Tuning a helical minibinder against a Planktotalea DUF4864 protein

A helix-borne leucine, flanked by phenylalanines, marks the site on this target, a DUF4864 domain-containing protein from Planktotalea. A 67-residue minibinder lays two helices across it. All structures here are computed, and each mutation's effect is inferred from a prediction of the interface rather than measured.

Target sequence: MFIRFIATLTLLLTLSFSGVANAQDSAKPQITGTIQNQFDAFSTDDFEKAFTYASPFIKQLFGTHQNFGVMVSRSYPMVHRAEDVRFLELRTIAGSLYQKVQVRDANGQIHFLDYQMIQGENGWKINGVQLVKASGLSA

Starting binder: QDPEKFEKIIFQLRQNFAKILAKIVKKFFKKAKKSKKGGEFKRELRNKIQGYFPQFLKIMDRLFEIL

Structure prediction before any mutation:
């Protein structure tokens, strides 16, 4: 009985681990595509479309795409008008996926952002964006 | 910029976060009444809130940094 339970648990862990690794490898184009689509929507002030890429938590927190748009335009100008977008490493930290992104702002200044990504029913969703130091980057 | 409009959005974010927390608490209280496992309920509730609260604080810190 314990041997079958351990084997079943091991198989579930193996499948989950393999699925996460495979999802991470195949997920990067979907993740970066989602982030790029949101940058494109921000670039034309289409905050309604940009809000569709936000997670349920972010949607519930801001309530409306209008509130979301005001926050982005005032607090994240490098996201509102992102230029020269470069997608860097994708990492799993404590079970969550983080996509590092380099952007150039309207003043030409470089910023590094860390996008927390979650998989929703209708594709990948953005659950948070943080400014980060450049120190974790190498040529 | 309209600082009064921005302050109203900050207030709405606090209210909406309180609503999110209230919904989480309600769901866990309903489960706790059926399971009689109060210790596990408190731990699960704490872990759920600890997942949401740091994200909310980061958003608020960024908003206040711009002010």
């Amino acid at each position: 009985m314990f041997i079958r339970f351990i084997a079943t648990l091991t198989l579930l862990l193996t499948l989950s681990f393999s699925g996460v690794a495979n999802a991470q490898d195949s997920a990067k184009p979907q993740i970066t595509g989602t982030i790029q689509n949101q940058f494109d929507a921000f670039s034309t002030d289409d905050f309604e479309k940009a809000f569709t890429y936000a997670s349920p938590f972010i949607k519930q927190l801001f309530g409306t795409h209008q509130n979301f748009g005001v926050m982005v335009s005032r607090s994240y100008p490098m996201v509102h008008r992102a230029e020269d977008v470069r997608f860097l490493e994708l990492r799993t930290i404590a079970g969550s996926l983080y996509q590092k992104v380099q952007v150039r702002d309207a003043n030409g200044q470089i910023h590094f952002l860390d996008y927390q990504m979650i998989q929703g029913e209708n594709g990948w969703k953005i659950n948070g964006v943080q400014l980060v130091k450049a120190s974790g980057l190498s040529a | 910029q309209d600082p009064e409009k921005f302050e109203k959005i900050i207030f709405q974010l606090r209210q909406n976060f309180a609503k999110i927390l209230a919904k989480i608490v309600k769901k866990f209280f309903k489960k706790a009444k059926k399971s009689k496992k109060g210790g596990e309920f408190k731990r699960e509730l704490r872990n759920k809130i600890q997942g949401y609260f740091p994200q909310f604080l980061k958003i608020m810190d960024r908003l206040f940094e711009i002010l």

Mutations are always in the binder, and each variant is built on and compared with the baseline, the best design so far.

1. With tyrosine 52 to methionine and phenylalanine 56 to leucine, the binder's predicted hold on the target is weaker. In the baseline, these helix 2 rings lie against target Phe57 and Leu61 respectively. The variant has no reliable placement, so new contacts are unknown, but aliphatic replacements may cover this patch less well.

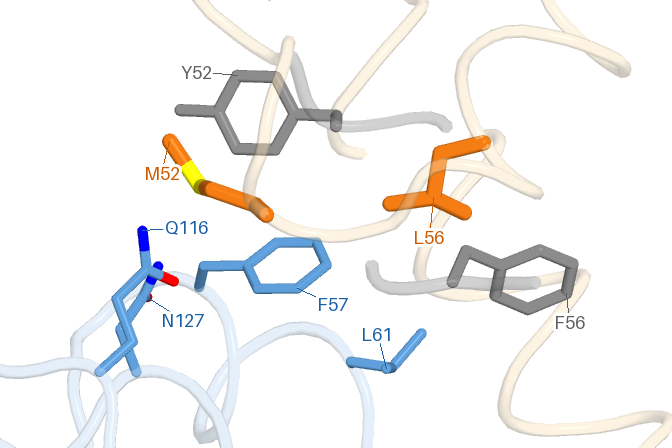
Tyrosine 52 to methionine and phenylalanine 56 to leucine, overlaid on the earlier pose, with old side chains gray, new ones orange, and target Phe57, Leu61, Gln116 and Asn127 blue. Here and below, any dashes link polar atoms that lie close in one sampled model; the description keeps to bonds found in a majority of the models.

2. Per the model, aspartate 2 to glutamate with phenylalanine 6 to asparagine probably impairs recognition. Asp2 only grazes target Arg74, while Phe6 rests against it. No dependable pose emerges; losing an aromatic face beside arginine is a plausible cause.

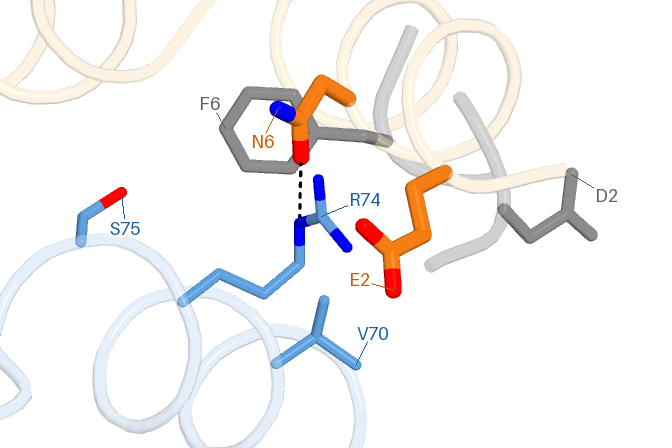
Phenylalanine 6 to asparagine and aspartate 2 to glutamate, with target Val70, Arg74 and Ser75.

3. Following phenylalanine 56 to leucine and lysine 58 to glutamate, predicted binding is reduced. This removes the ring on target Leu61 and reverses the charge of a side chain hydrogen-bonded to target Gln130. Either could matter, and the new arrangement is uncertain.

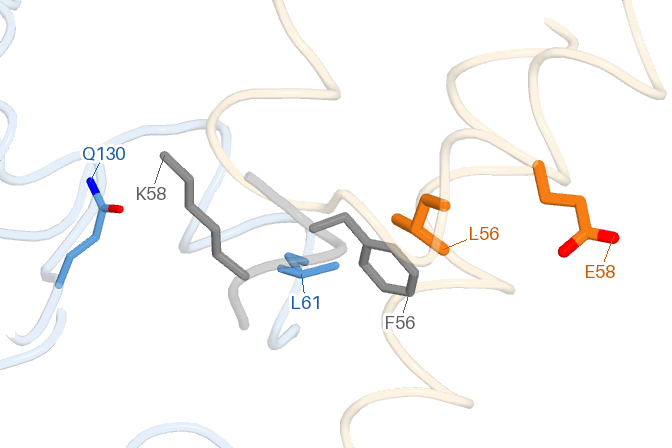
Phenylalanine 56 to leucine and lysine 58 to glutamate on the earlier pose, with target Leu61 and Gln130.

4. Leucine 13 to phenylalanine with leucine 63 to methionine weakens modelled binding. Leu13, on helix 1, nestles against target Leu61 and Phe62, and Leu63 meets target Met71. A ring at 13 may crowd the interface, though there is no trustworthy pose to check.

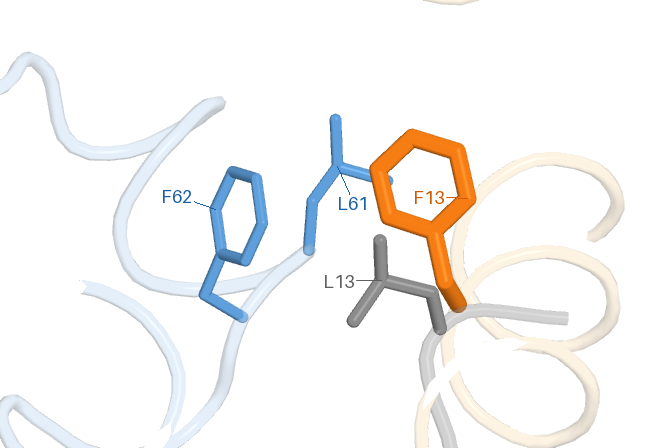
Leucine 13 to phenylalanine, beside target Leu61 and Phe62.

5. Against the baseline, glutamine 1 to serine with arginine 62 to leucine loses on predicted affinity. Gln1 leans on target Arg74; Arg62 lies along target Ser75 and Tyr76 and hydrogen-bonds to the Ser75 backbone. The new pose is unresolved, but a leucine side chain cannot supply that bond.

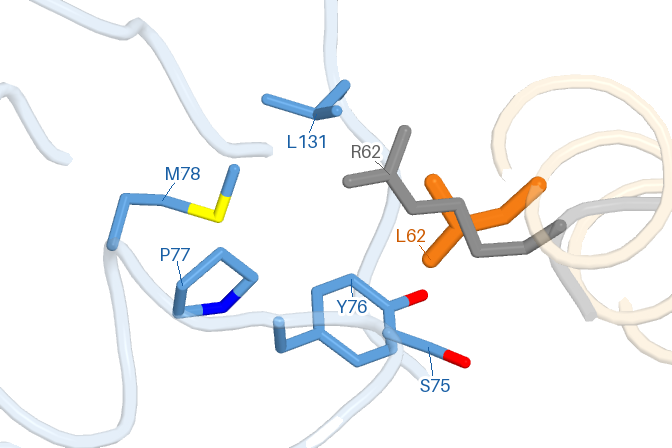
Arginine 62 to leucine, near target Ser75 and Tyr76.

6. Note that isoleucine 9 to threonine with leucine 63 to alanine is expected to weaken the complex. Ile9 covers target Asn67 and Val70, and Leu63 covers target Met71. Both mutations remove nonpolar surface, perhaps explaining why the binder finds no convincing position.

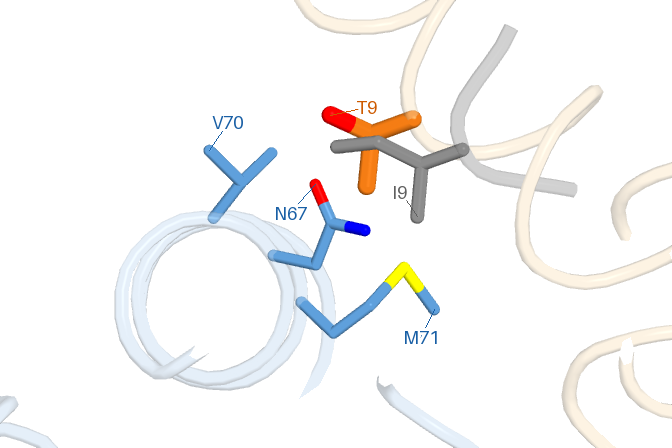
Isoleucine 9 to threonine, with target Asn67, Val70 and Met71.

7. With isoleucine 20 to leucine and tyrosine 52 to glycine, the computed hold is weaker. Ile20 touches target Phe57, Gln60 and Leu61, and Tyr52 shares that phenylalanine. The variant's placement is unclear, but glycine removes the ring and may also loosen helix 2.

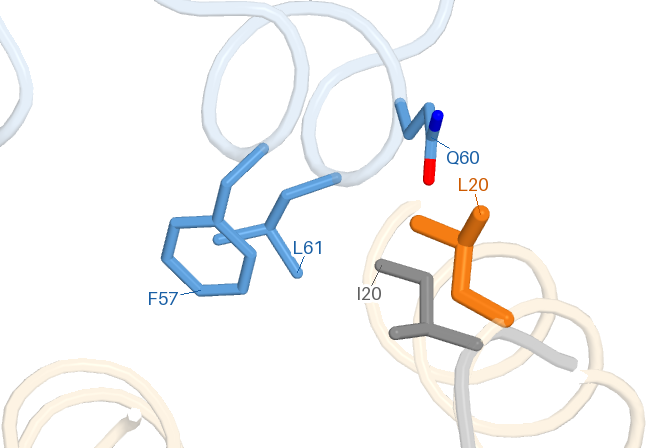
Isoleucine 20 to leucine on the earlier pose, with target Phe57, Gln60 and Leu61.

8. Per the model, lysine 5 to glutamate with glutamine 55 to isoleucine probably enhances recognition. Position 5 just brushes target Val70 before and after. Ile55 gives up glutamine's hydrogen bond to target Gln116 but stays against target Phe57, which may prefer a nonpolar neighbour. Neither mutation is tested alone, and both enter the baseline.

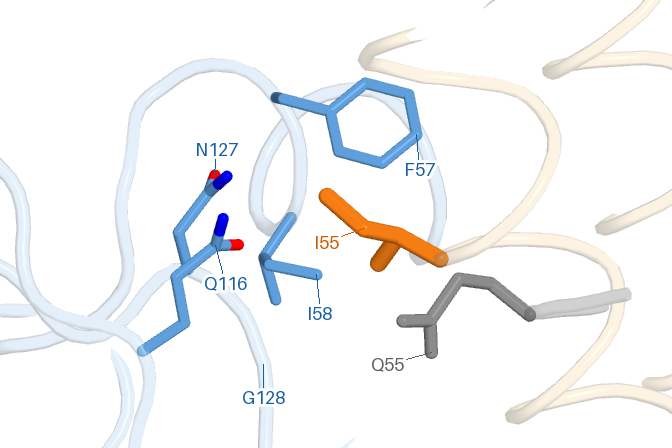
Glutamine 55 to isoleucine, near target Phe57, Gln116 and Asn127.

9. Following leucine 13 to methionine and arginine 46 to leucine, predicted binding is essentially unaltered. Flexible, nonpolar Met13 keeps leucine's contacts with target Leu61 and Phe62, and neither residue at 46 consistently reaches the target. The baseline stays.

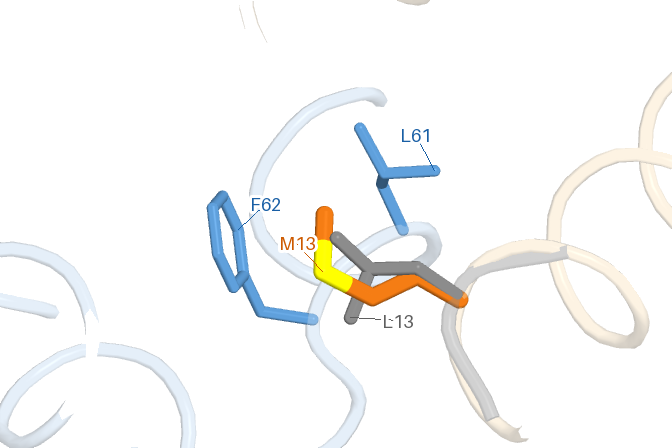
Leucine 13 to methionine, beside target Leu61 and Phe62.

10. Isoleucine 9 to tryptophan with tyrosine 52 to arginine greatly weakens modelled binding. Tryptophan may be too bulky for isoleucine's place against target Asn67 and Val70, while arginine puts charge where a ring met target Phe57. Without a credible pose, both remain guesses.

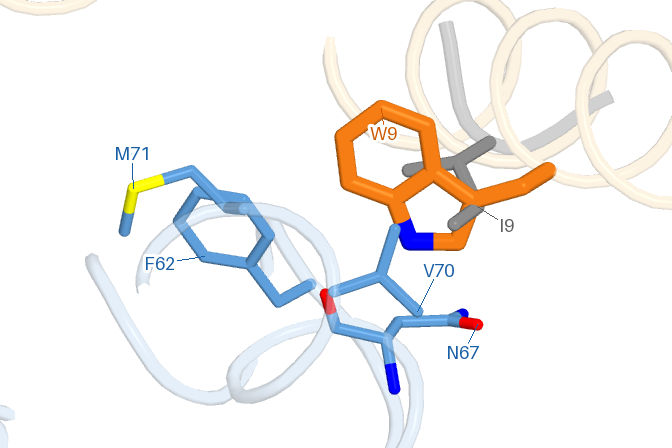
Isoleucine 9 to tryptophan, with target Phe62, Asn67, Val70 and Met71.

11. Against the baseline, leucine 13 to alanine with leucine 63 to phenylalanine loses on predicted affinity. Ala13 still reaches target Leu61 but no longer target Phe62. Phe63 picks up that ring while keeping target Met71, yet binder Ile59 loses touch with it. Bulk on one helix apparently fails to replace packing removed from the other.

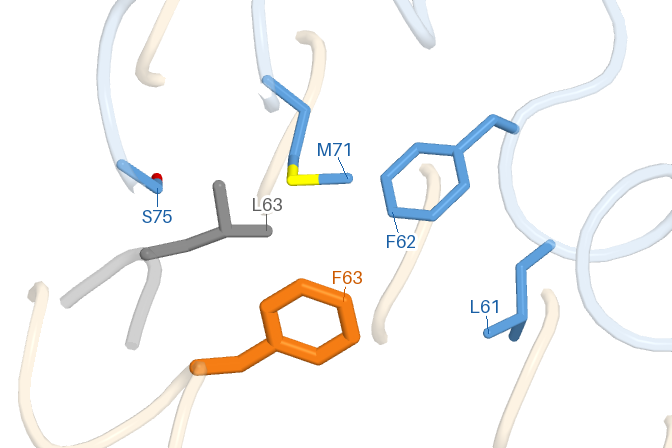
Leucine 63 to phenylalanine, with target Leu61, Phe62, Met71 and Ser75.

12. Phenylalanine 17 to serine with leucine 63 to serine is expected to weaken the complex severely. Phe17 sits on target Phe57 and Leu61, and Leu63 on target Met71. Small polar serines would probably leave these greasy surfaces uncovered, and no reliable pose results.

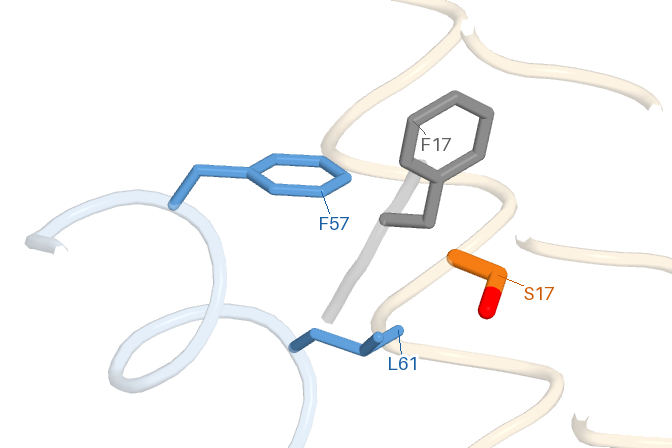
Phenylalanine 17 to serine, beside target Phe57 and Leu61.

13. With phenylalanine 17 to serine and tyrosine 52 to histidine, the predicted hold is far weaker. The original rings meet target Phe57 from different helices. The new geometry is uncertain, but serine and the smaller, more polar histidine likely enclose it poorly.

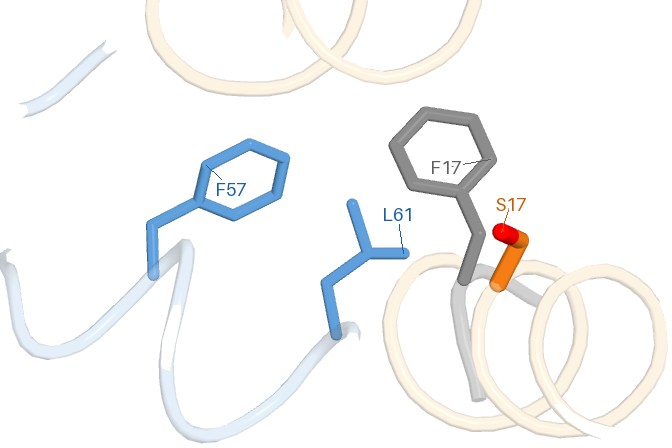
Phenylalanine 17 to serine on the earlier pose, with target Phe57 and Leu61.

14. Per the model, tyrosine 52 to lysine with arginine 62 to alanine probably impairs recognition badly. The binder loses its tyrosine against target Phe57 and its hydrogen-bond donor to target Ser75. Disturbing both ends of the site may be why it cannot be placed reliably.

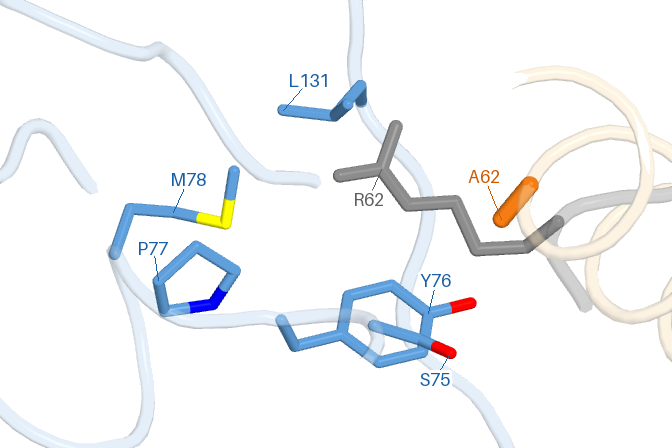
Arginine 62 to alanine, near target Ser75 and Tyr76.

15. Following isoleucine 9 to leucine and isoleucine 66 to leucine, predicted binding is enhanced. Leu9 keeps target Asn67 and Val70 and adds Met71, while Leu66 keeps target Ser75 but here drops Arg74. Binder Ile59 and Arg62 also gain target Met71, and Glu5 settles onto target Val70. Leucine's different branching and greater helix preference may improve the fit. Both mutations carry forward.

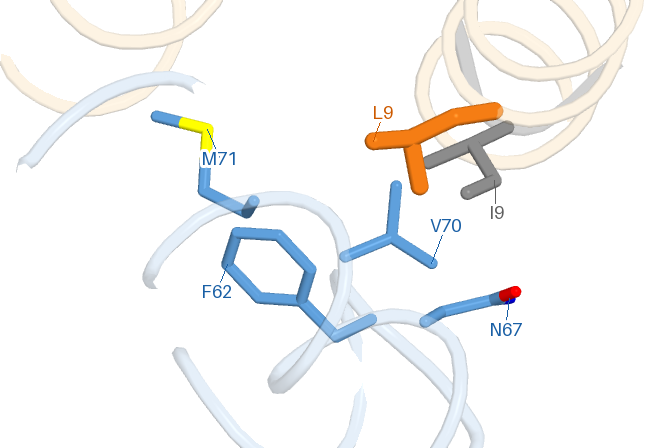
Isoleucine 9 to leucine, with target Phe62, Asn67, Val70 and Met71.

16. Lysine 31 to alanine with arginine 62 to leucine sharply weakens modelled binding. Leu62 retains target Met71 but loses Ser75, Tyr76 and the backbone hydrogen bond. The binder shifts: its Lys58 moves from target Gln130 to Tyr76, its Pro54 meets Gln130 instead, and its Glu5 and Phe56 leave target Val70 and Leu61. Position 31 has no lasting contact either way, so losing arginine is the likelier cause.

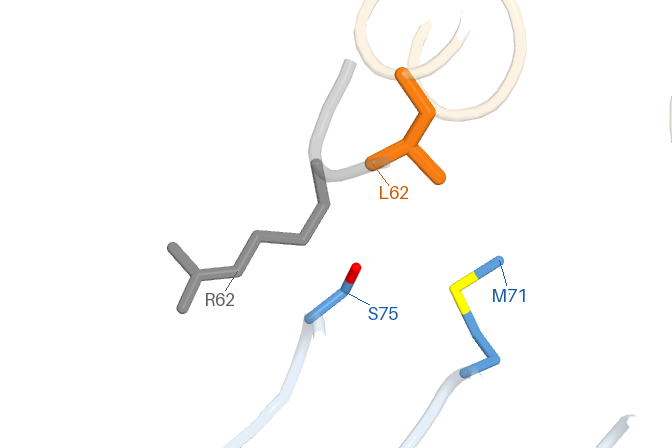
Arginine 62 to leucine, with the old binder overlaid on the new pose beside target Met71 and Ser75.

17. Against the baseline, glycine 51 to asparagine with lysine 58 to asparagine wins on predicted affinity by a wide margin. Asn51 hydrogen-bonds to target Gln116, where glycine had no stable contact. Asn58 trades lysine's packing against target Gln130 for hydrogen bonds to target Tyr76 and the Val129 backbone. Binder Ile55 gains target Asn127, though Leu9 slips off target Met71. Short amides seem well matched to this polar edge, and both join the baseline.

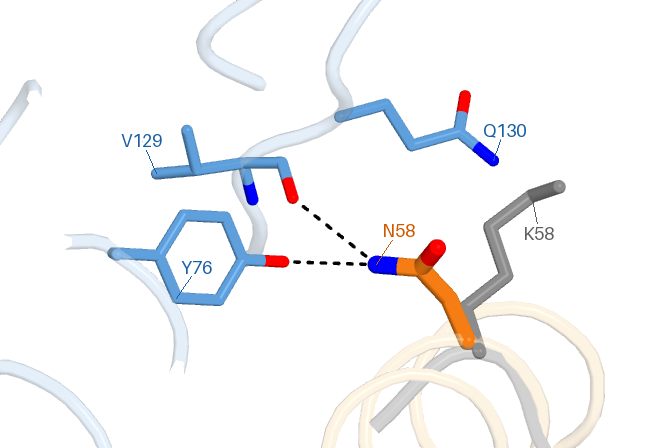
Lysine 58 to asparagine, with target Tyr76, Val129 and Gln130.

18. Glutamine 15 to lysine with aspartate 61 to serine is expected to leave the complex about as strong. Neither position engages the target steadily, before or after. Binder Leu9 regains target Met71 without evident benefit, and the mutations are not kept.

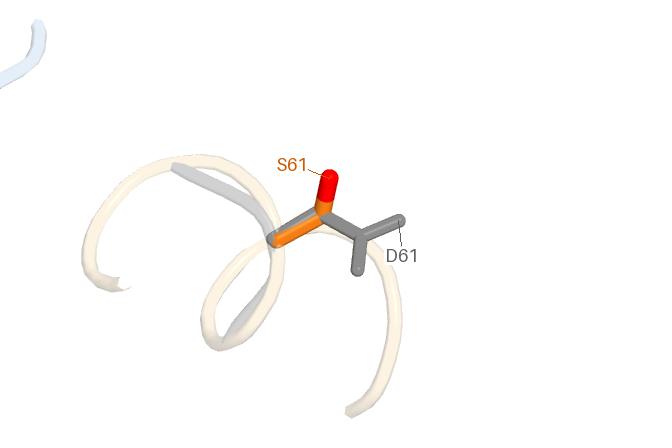
Aspartate 61 to serine, with no target residue near enough to draw.

The best design overall is variant 17, which also carries the mutations of variants 8 and 15. It has a confidently modelled interface and is predicted to bind far better than the start.

Final binder: QDPEEFEKLIFQLRQNFAKILAKIVKKFFKKAKKSKKGGEFKRELRNKIQNYFPIFLNIMDRLFELL

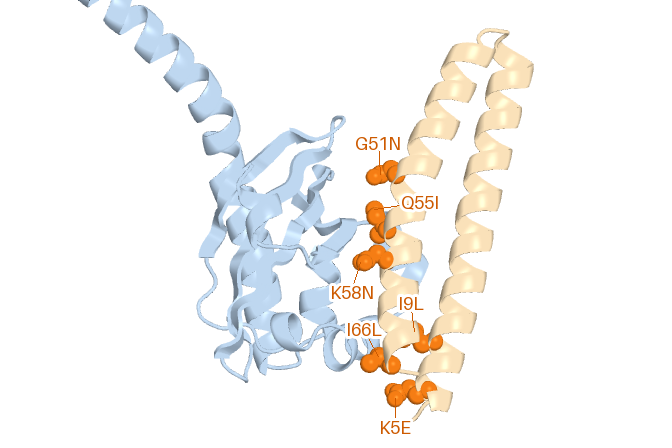
The final complex, with the target pale blue, the binder pale orange and side chains that differ from the start as orange spheres.

So what does this target want? Since the mutations come in pairs, single-position preferences are inferences. The predictions favor a nonpolar core, with binder Phe17, Ile20, Tyr52, Ile55 and Phe56 around target Phe57 and Leu61, and binder Leu13, Ile59 and Leu63 across target Phe62 and Met71. Methionine appears tolerated at 13. Binder Phe6, Leu9 and Leu66 extend the packing along the target helix from Asn67 to Ser75.

At the rim, they favor hydrogen-bonding side chains: arginine at 62 for the target's Ser75 backbone, asparagine at 51 for its Gln116, and asparagine at 58 for its Tyr76 and Val129 backbone. Binder Gln12 and Asn16, never varied, bond to target Asn67 and the Leu61 backbone. The predictions argue against replacing the interface aromatics or Arg62, putting large rings at 9 or 13, and swapping core residues for small or charged ones.